Minibinder replacements against diamine acetyltransferase 1

The target was diamine acetyltransferase 1 isoform X1 from Daktulosphaira vitifoliae.

Target sequence: MRQELIIRRGYEEDCEELYNMVYELWEYERISMTKDINVQELKDFGFCNNPCYHFYVAQEKKSKKLAGFMLYFFTYSIEVGKSMYLREFFIREHYRGHGVGSQLFQVLAKEAYNNKCKEVVWQVLKWIPARKFYEKYKAENMTESKGWQLYVKPIKKNEK

Starting minibinder sequence: MNKKVIKFKKDDDEFTATITKFKEDGKYYLEIIIENEDGDVAFNLTLLLENDKSEELNDEDLDYFDFFVFFFLLFYN

A model of the two together, with the target as the first chain:
């Protein structure tokens, strides 16, 4: 019998396990990552006066084991206004298929509503298994409908 | 009052939504359950509340209740 799960805000003390879950997510999605971050960096940027991100976790009430998380931040554009960007969303394999993703997503939607966001934006790799989960929310695929592309330019500090 | 029940319809389907606020091990929780006519759970959520002092439902709790019912209806097939 599965233990009861609760949804709660992520605490600074969760950053160790958040870090572990992010690596599990990368392995699950077969993402090759070259970035060198550590747990202290998560704490520094998430638990300061002006956090770069926020997150919620799904947690087993008795064991305290984390079942999954969703991590987000806010953006702004003149065309839309305030938006919520869902950056990471992960359910550990043992907990899949039991509504945990829907619970986290509905809390995310409430957060967006409370923060006066006009939309929630996310990106998925087109070959990930979890893509079917997002389809039920009937969001527009902006890459297909509007031709948007994602560009990344690394920033180097030691050049002039 | 620590519990509220409402009934609602979508098309030909009837639902009962229940919100319950409770204290356990010094922490306060909000539980929301939506059931169909047969008593099957269509949605549930248990949320840990951060700064609550009472098991009595307040306006913020009821705002959560209304929102989750609304959100459920948006995506119910």
């Amino acid at each position: 019998m599965r233990q009861e799960l609760i949804i709660r805000r992520g605490y600074e003390e969760d950053c160790e396990e958040l870090y572990n879950m992010v690596y599990e997510l990368w392995e699950y999605e077969r993402i090759s990552m070259t970035k060198d971050i550590n747990v202290q960096e998560l704490k520094d940027f998430g638990f300061c006066n002006n956090p770069c991100y926020h997150f919620y976790v799904a947690q087993e009430k008795k064991s305290k084991k984390l079942a999954g998380f969703m991590l987000y931040f806010f953006t702004y554009s003149i065309e839309v206004g305030k938006s919520m960007y869902l950056r990471e969303f992960f359910i550990r394999e043992h907990y899949r298929g039991h509504g945990v993703g829907s619970q986290l997503f509905q809390v995310l939607a409430k957060e967006a509503y409370n923060n006066k966001c006009k939309e929630v934006v996310w990106q998925v790799l087109k070959w990930i298994p979890a893509r079917k989960f997002y389809e039920k929310y009937k969001a527009e695929n902006m890459t297909e409908s509007k031709g948007w592309q994602l560009y990344v330019k690394p920033i180097k500090k030691n050049e002039k | 009052m620590n519990k509220k029940v409402i009934k609602f319809k979508k098309d030909d389907d009837e639902f009962t939504a229940t919100i319950t606020k409770f204290k356990e091990d010094g922490k306060y929780y909000l539980e929301i359950i939506i059931e169909n006519e047969d008593g099957d759970v269509a949605f549930n959520l248990t949320l840990l509340l951060e700064n609550d002092k009472s098991e009595e439902l307040n306006d913020e709790d009821l705002d959560y209740f209304d929102f989750f019912v609304f959100f459920f209806l948006l995506f119910y097939n």

All structures and binding changes described here were computational predictions, not measurements.

1. Binder Thr46 was changed to Ile and Phe75 to His. Thr46, on strand 4, lay against target Ile6 and shared a backbone hydrogen bond with target Ile7; Phe75, on the helix, touched target Tyr137. As a result of the pair, predicted affinity increased, and this design became the current lead. Both positions kept their contacts, Ile46 also reached target Glu4, and binder Glu24 packed against target Lys61. Isoleucine may have supplied more nonpolar surface while still suiting a strand, but neither replacement was tested alone.

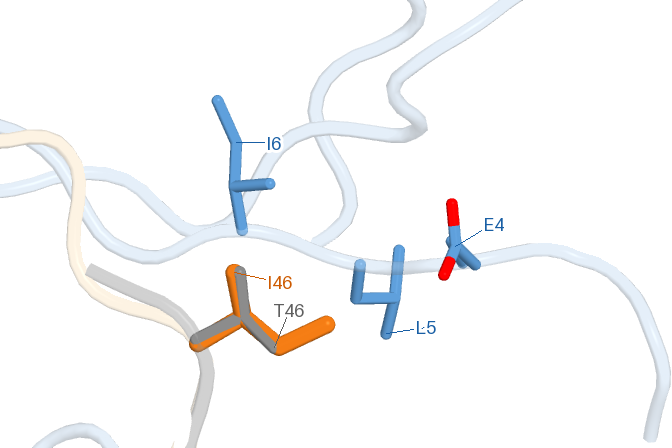
Thr46 to Ile, with the old side chain in gray, the new one in orange, and target Glu4, Leu5 and Ile6 in blue. Only one of the repeated predictions is pictured each time, with dashes for its possible hydrogen bonds; a bond that most other predictions lack is treated as absent in the text.

2. On binder strand 4, Phe43 was changed to Gly and Leu47 to Phe. Phe43 had rested on target Gln103 and Gln106, and Leu47 on target Ile7. These replacements were expected to lower affinity sharply. The variant could not be placed reliably on the target. Glycine may have removed packing and loosened the strand, or the new ring may have crowded target Ile7.

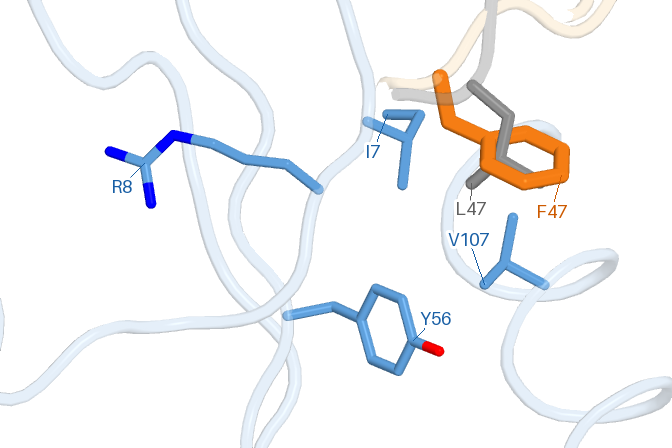
Leu47 to Phe, overlaid on the earlier design's pose, with target Ile7, Arg8, Tyr56 and Val107.

3. Binder Ile46 was changed to Met and Phe71 to Tyr. Ile46 had touched target Glu4 and Ile6, while Phe71, on the helix, sat among target Phe105, Gln106, Ala109 and Tyr137. Once both were made, the binder was predicted to grip more loosely than the current lead. Met46 traded target Glu4 for Arg2 and Gln3, and Tyr71 lost target Phe105. Binder Glu24 and Phe43 also lost packing on target Lys61 and Gln103, respectively. The added hydroxyl perhaps suited a largely nonpolar site poorly, though the flexible methionine could also have been responsible.

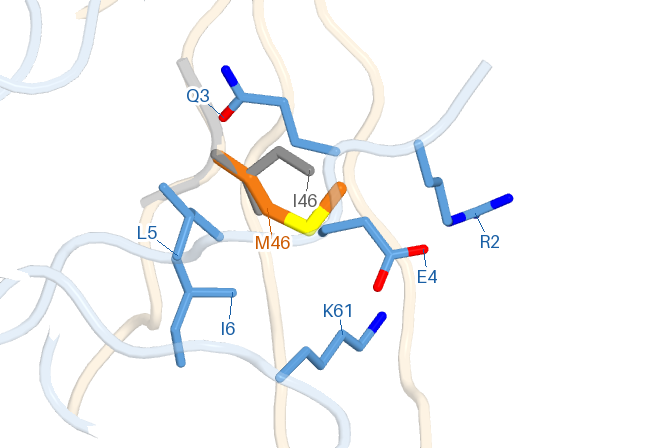
Ile46 to Met, with target Arg2 through Ile6 and Lys61.

4. Binder Leu48 was changed to Val. This strand 4 residue had packed against target Arg8 and paired its backbone with target Ile7. As a result, computed affinity fell steeply. No dependable binding arrangement emerged. The shorter, beta-branched valine may have failed to reach the nonpolar stem of that arginine.

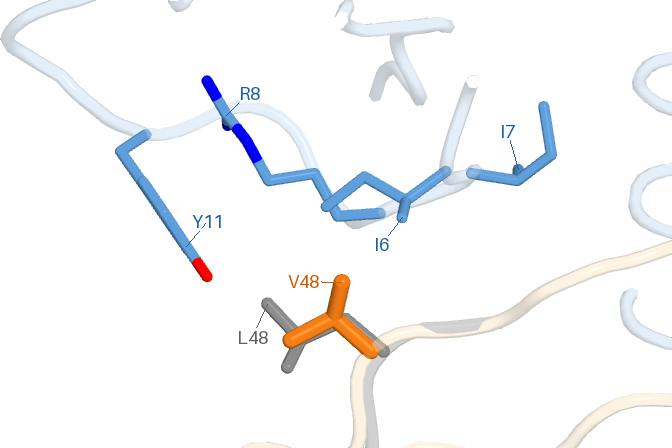
Leu48 to Val, overlaid on the earlier design's pose, with target Ile6, Ile7, Arg8 and Tyr11.

5. Binder Phe71, whose ring met target Phe105, Gln106, Ala109 and Tyr137, was changed to Leu. The replacement was expected to lower affinity greatly. Leu71 retained only target Gln106, the binder shifted, and its Phe43 lost target Gln103. Being hydrophobic was apparently not enough without the ring's reach and breadth.

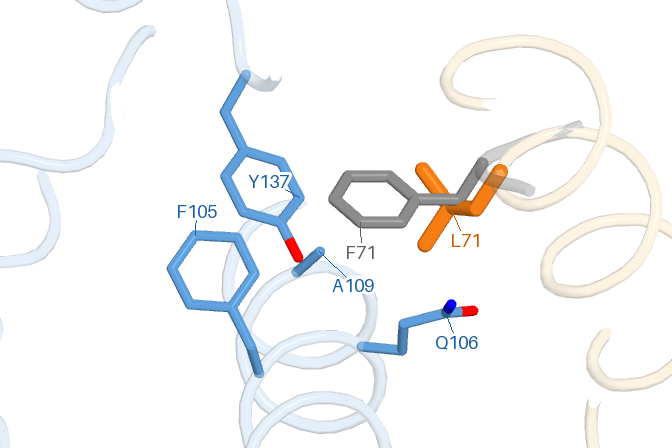
Phe71 to Leu, with target Phe105, Gln106, Ala109 and Tyr137.

6. The same binder residue, Phe71, which spanned the site from target Phe105 to Tyr137, was changed to Val. Once this was made, the modelled grip was far looser than that of the current lead. Val71 touched only target Gln106, and binder Glu24 stopped packing against target Lys61. Like leucine, valine probably left the site underfilled.

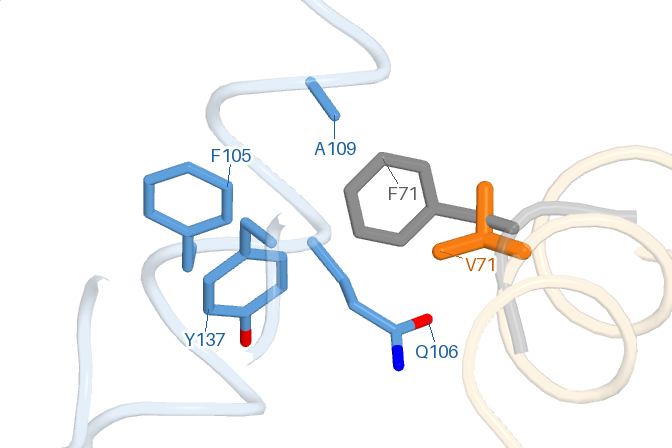
Phe71 to Val, with target Phe105, Gln106, Ala109 and Tyr137.

7. Phe68 on the binder helix was changed to Gln. Its ring had lain across target Gln106, Val107 and Lys110. As a result, predicted affinity rose, and this design became the current lead, carrying Ile46 and His75 with it. Gln68 packed against target Gln106 and hydrogen bonded to both its side chain and its backbone. It gave up the ring's other contacts, and binder Leu45 lost a contact with target Gln103. Well-matched polar bonding seemingly outweighed the lost packing.

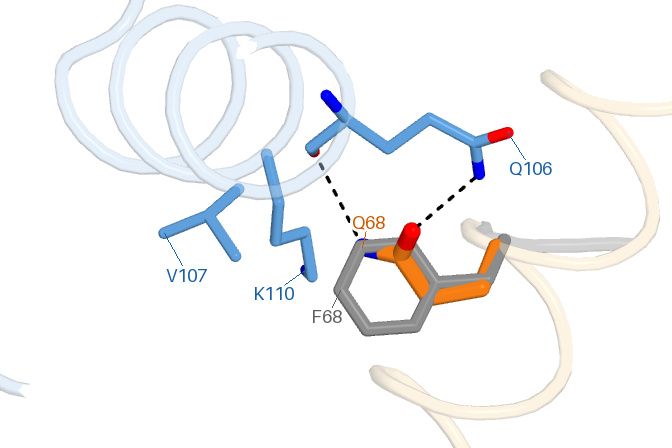
Phe68 to Gln, with target Gln106, Val107 and Lys110.

8. Binder Asn36, on strand 3 and without lasting target contact, was changed to Asp. The replacement was expected to leave affinity essentially intact, and it was not kept. Asp36 also found no partner, so its charge probably lay too far away to matter.

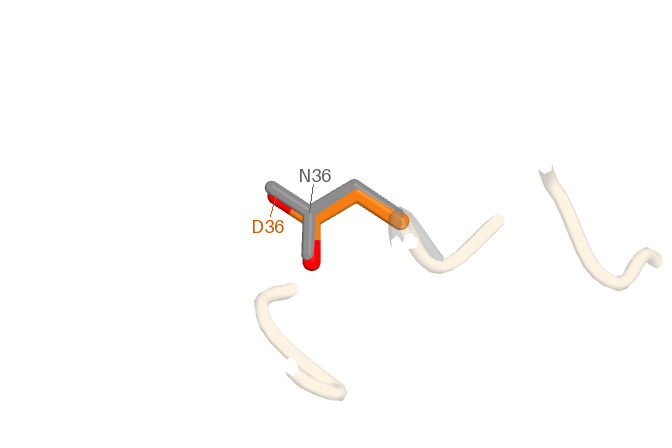
Asn36 to Asp, with no target residue close enough to draw.

9. Binder Met1, in a terminal loop that did not steadily touch the target, was changed to Gly. Once this was made, the binder was predicted to hold about as tightly as the current lead, which stayed in place. Gly1 was equally unengaged, suggesting that this end contributed little.

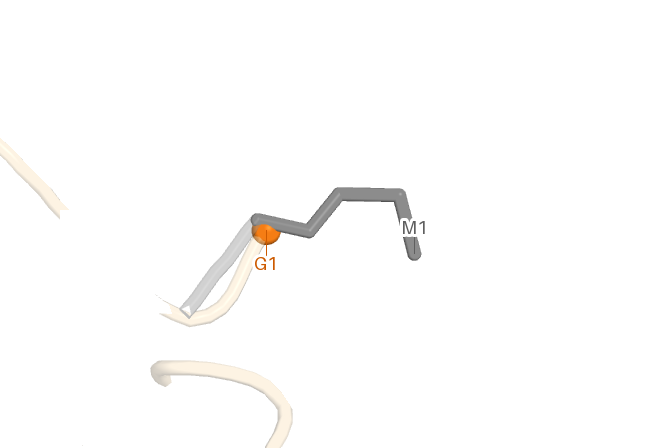
Met1 to Gly, with no target residue in range.

10. The binder's own Ile6, on strand 1 and off the interface, was changed to Ala. After this replacement, computed affinity roughly held, and the current lead was retained. Ala6 made no persistent target contact either, which likely explained the tolerance.

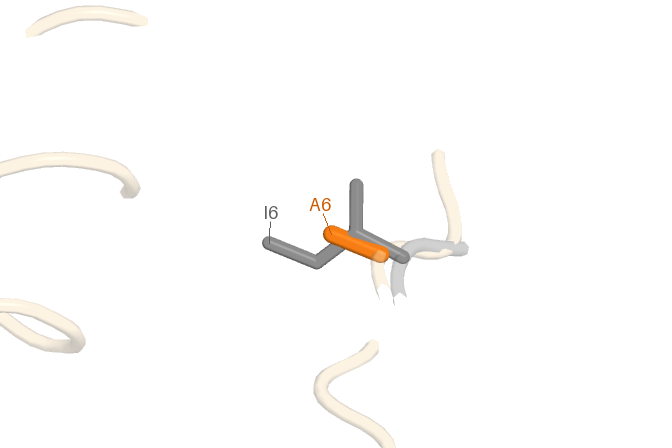
Binder Ile6 to Ala, with no target residue near enough to show.

11. Binder Glu50, a loop residue that hydrogen bonded to and leaned on target Tyr11, was changed to Tyr. The replacement was expected to lower affinity. Tyr50 packed against target Arg9 and Tyr11 and bonded to the backbone of that arginine, but the hydrogen bond to Tyr11 was gone. The new contacts apparently did not make up for the carboxylate's interaction.

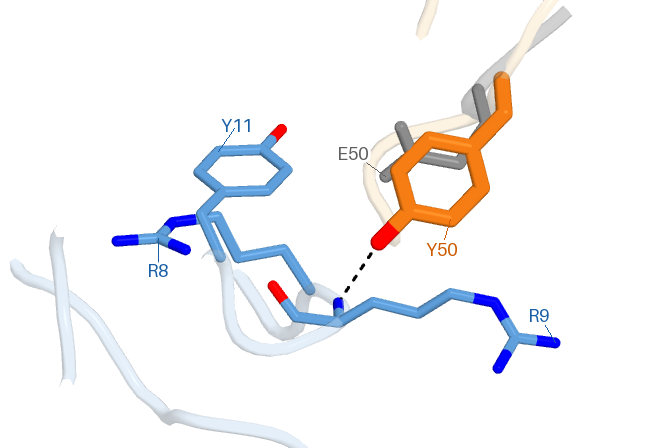
Glu50 to Tyr, with target Arg8, Arg9 and Tyr11.

12. Binder Glu24 was changed to Asp and Asn44 to Thr. Glu24, on strand 2, had packed and formed a salt bridge with target Lys61; Asn44, on strand 4, had hydrogen bonded to target Gln103 through backbone and side chain. Once both were made, the predicted grip about matched that of the current lead, and neither was adopted. Asp24 preserved its contacts, while Thr44 kept only the backbone bond, suggesting that the side-chain bond was dispensable.

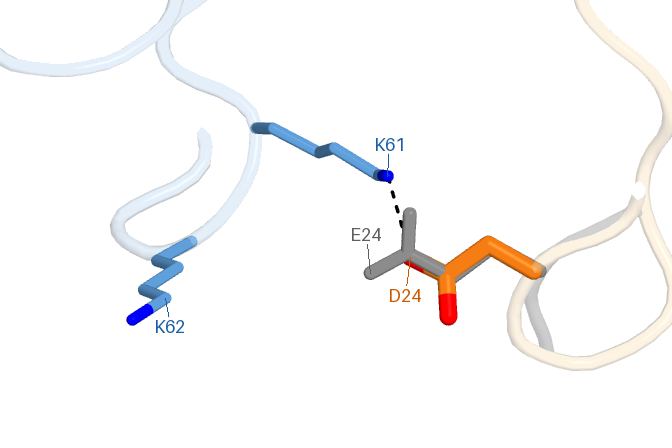
Glu24 to Asp, with target Lys61 and Lys62.

13. Tyr64 on the binder helix, which lay against target Lys110, was changed to Phe. With this replacement, modelled affinity stayed about level, and the current lead stood. Phe64 kept the contact, and binder Leu45 regained target Gln103. The ring, more than its hydroxyl, seemed to do the packing.

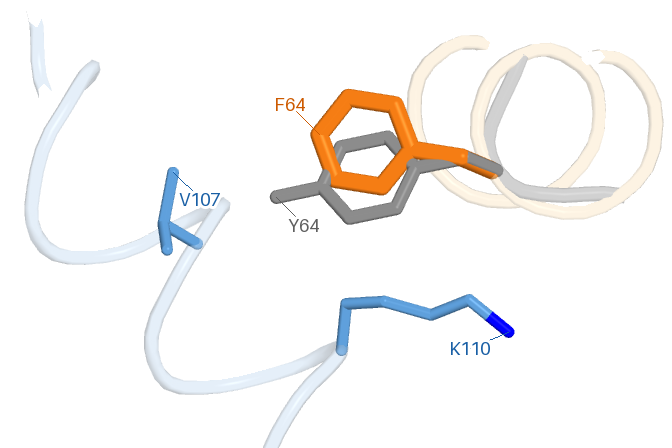
Tyr64 to Phe, with target Val107 and Lys110.

14. Binder Phe43 was changed to Asp and Leu47 to Lys. The former had covered target Gln103 and Gln106, the latter target Ile7. The pair was expected to reduce affinity severely. The prediction gave no trustworthy placement. Burying charges where nonpolar side chains had packed was probably costly, though the two effects could not be separated.

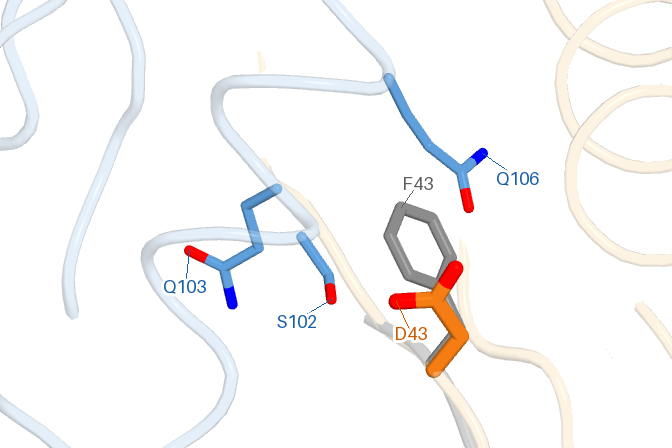
Phe43 to Asp, overlaid on the earlier design's pose, with target Ser102, Gln103 and Gln106.

15. Binder Glu24 was changed to Asn and Phe71 to Ile. Glu24 had paired with target Lys61, and Phe71 had occupied the site by target Phe105 and Tyr137. Once both were made, the binder was predicted to grip far more loosely than the current lead. Its position on the target was uncertain. Trials 5 and 6 made loss of the ring a likely cause, and removing the charge may have added to it.

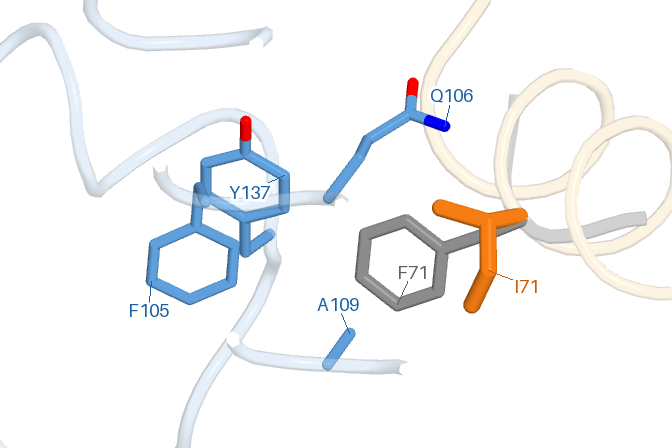
Phe71 to Ile, overlaid on the earlier design's pose, with target Phe105, Gln106, Ala109 and Tyr137.

16. Binder Glu50 was changed to Tyr and Tyr64 to Thr. They had contacted target Tyr11 and Lys110, respectively. As a result, predicted affinity decreased. This time Tyr50 held no stable contact, and Thr64 only grazed the lysine. The replacement at position 50 had been unfavorable alone, so the cost of losing the ring at 64 remained unclear.

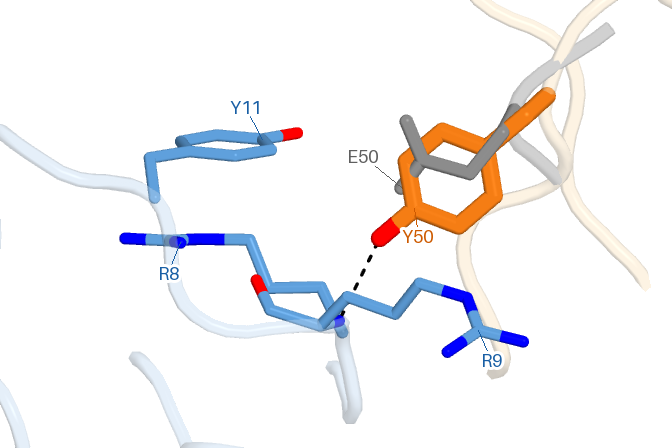
Glu50 to Tyr, shown with target Arg8, Arg9 and Tyr11.

17. Binder Leu45 was changed to Val and Phe71 to Thr. Leu45, on strand 4, had touched target Ile7 and Val107, and Phe71 target Phe105, Gln106, Ala109 and Tyr137. The replacements were expected to weaken binding greatly. No convincing complex was obtained. Both shortened nonpolar side chains, although losing the ring might have been enough by itself.

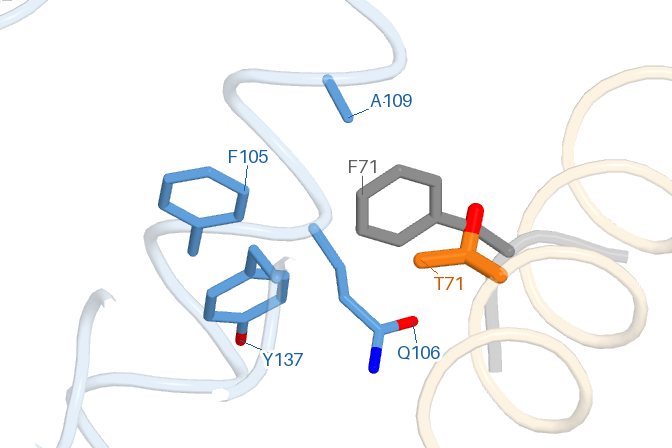
Phe71 to Thr, with target Phe105, Gln106, Ala109 and Tyr137.

18. Binder Leu47 was changed to Tyr and Leu48 to His. Leu47 had packed against target Ile7, while Leu48 bonded to that residue's backbone and lay along target Arg8. Once both were made, the computed grip was much looser than that of the current lead. New contacts could not be assigned reliably. Bulkier, more polar rings may have disturbed the strand pairing.

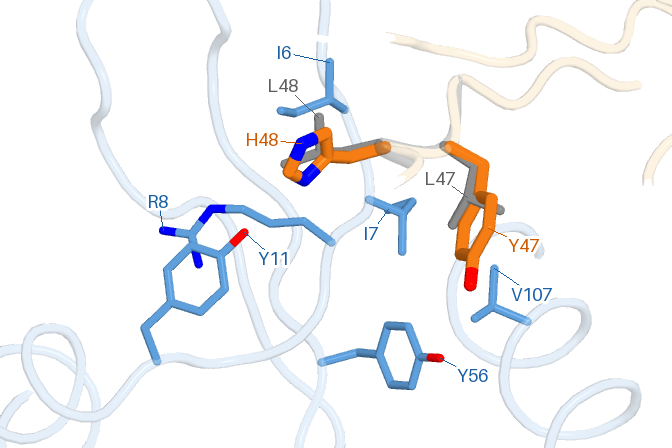
Leu47 to Tyr and Leu48 to His, overlaid on the earlier design's pose, with target Ile6, Ile7, Arg8, Tyr11, Tyr56 and Val107.

19. Binder Glu24, the partner of target Lys61, was changed to Asp on its own. Following this replacement, predicted affinity was about the same, and the current lead was kept. Asp24 maintained the packing and the salt bridge, presumably because the flexible lysine could accommodate a shorter acid.

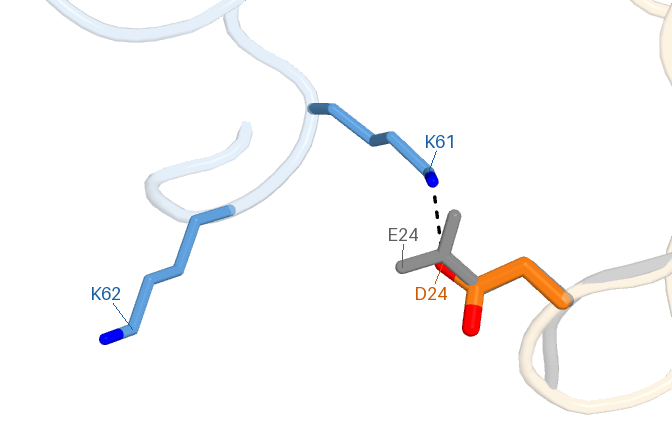
Glu24 to Asp, shown with target Lys61 and Lys62.

The best design overall came from trial 7 and combined Thr46 to Ile, Phe68 to Gln and Phe75 to His. It was predicted to bind far better than the starting design, with a confidently modelled interface.

Final sequence: MNKKVIKFKKDDDEFTATITKFKEDGKYYLEIIIENEDGDVAFNLILLLENDKSEELNDEDLDYFDFQVFFFLLHYN

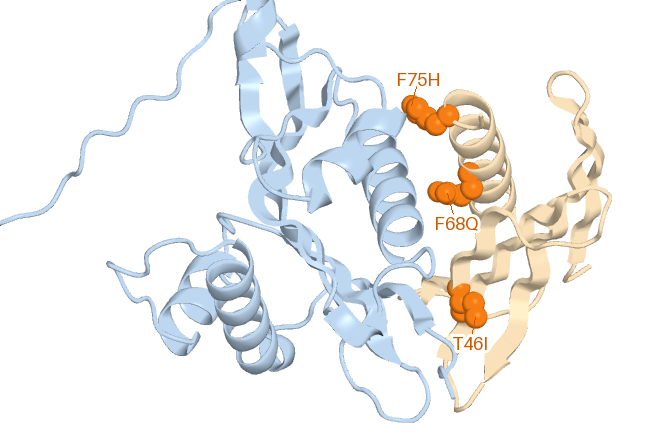
The whole final complex, with the target in pale blue, the binder in pale orange and side chains that differ from the start as orange spheres.

The predictions favored a binder that paired strand 4 with the backbone of target Ile7 and laid its helix across target Gln106 to Tyr113. On that helix they favored Phe71, reaching target Phe105, Ala109 and Tyr137, and a hydrogen-bonding Gln68 facing target Gln106. Either Tyr or Phe served at binder position 64. Along the strand they favored nonpolar Phe43, Leu45, Leu47 and Leu48, though only Leu48 was tested alone, and Ile46 and His75 were supported only as a pair. At the edges, the preferred designs kept Glu50 by target Tyr11 and an acid of either length at binder position 24 by target Lys61. The predictions argued against smaller, nonaromatic side chains at binder position 71, valine at 48, tyrosine at 50, and paired replacements that put glycine, charges or larger rings on the strand's nonpolar contacts.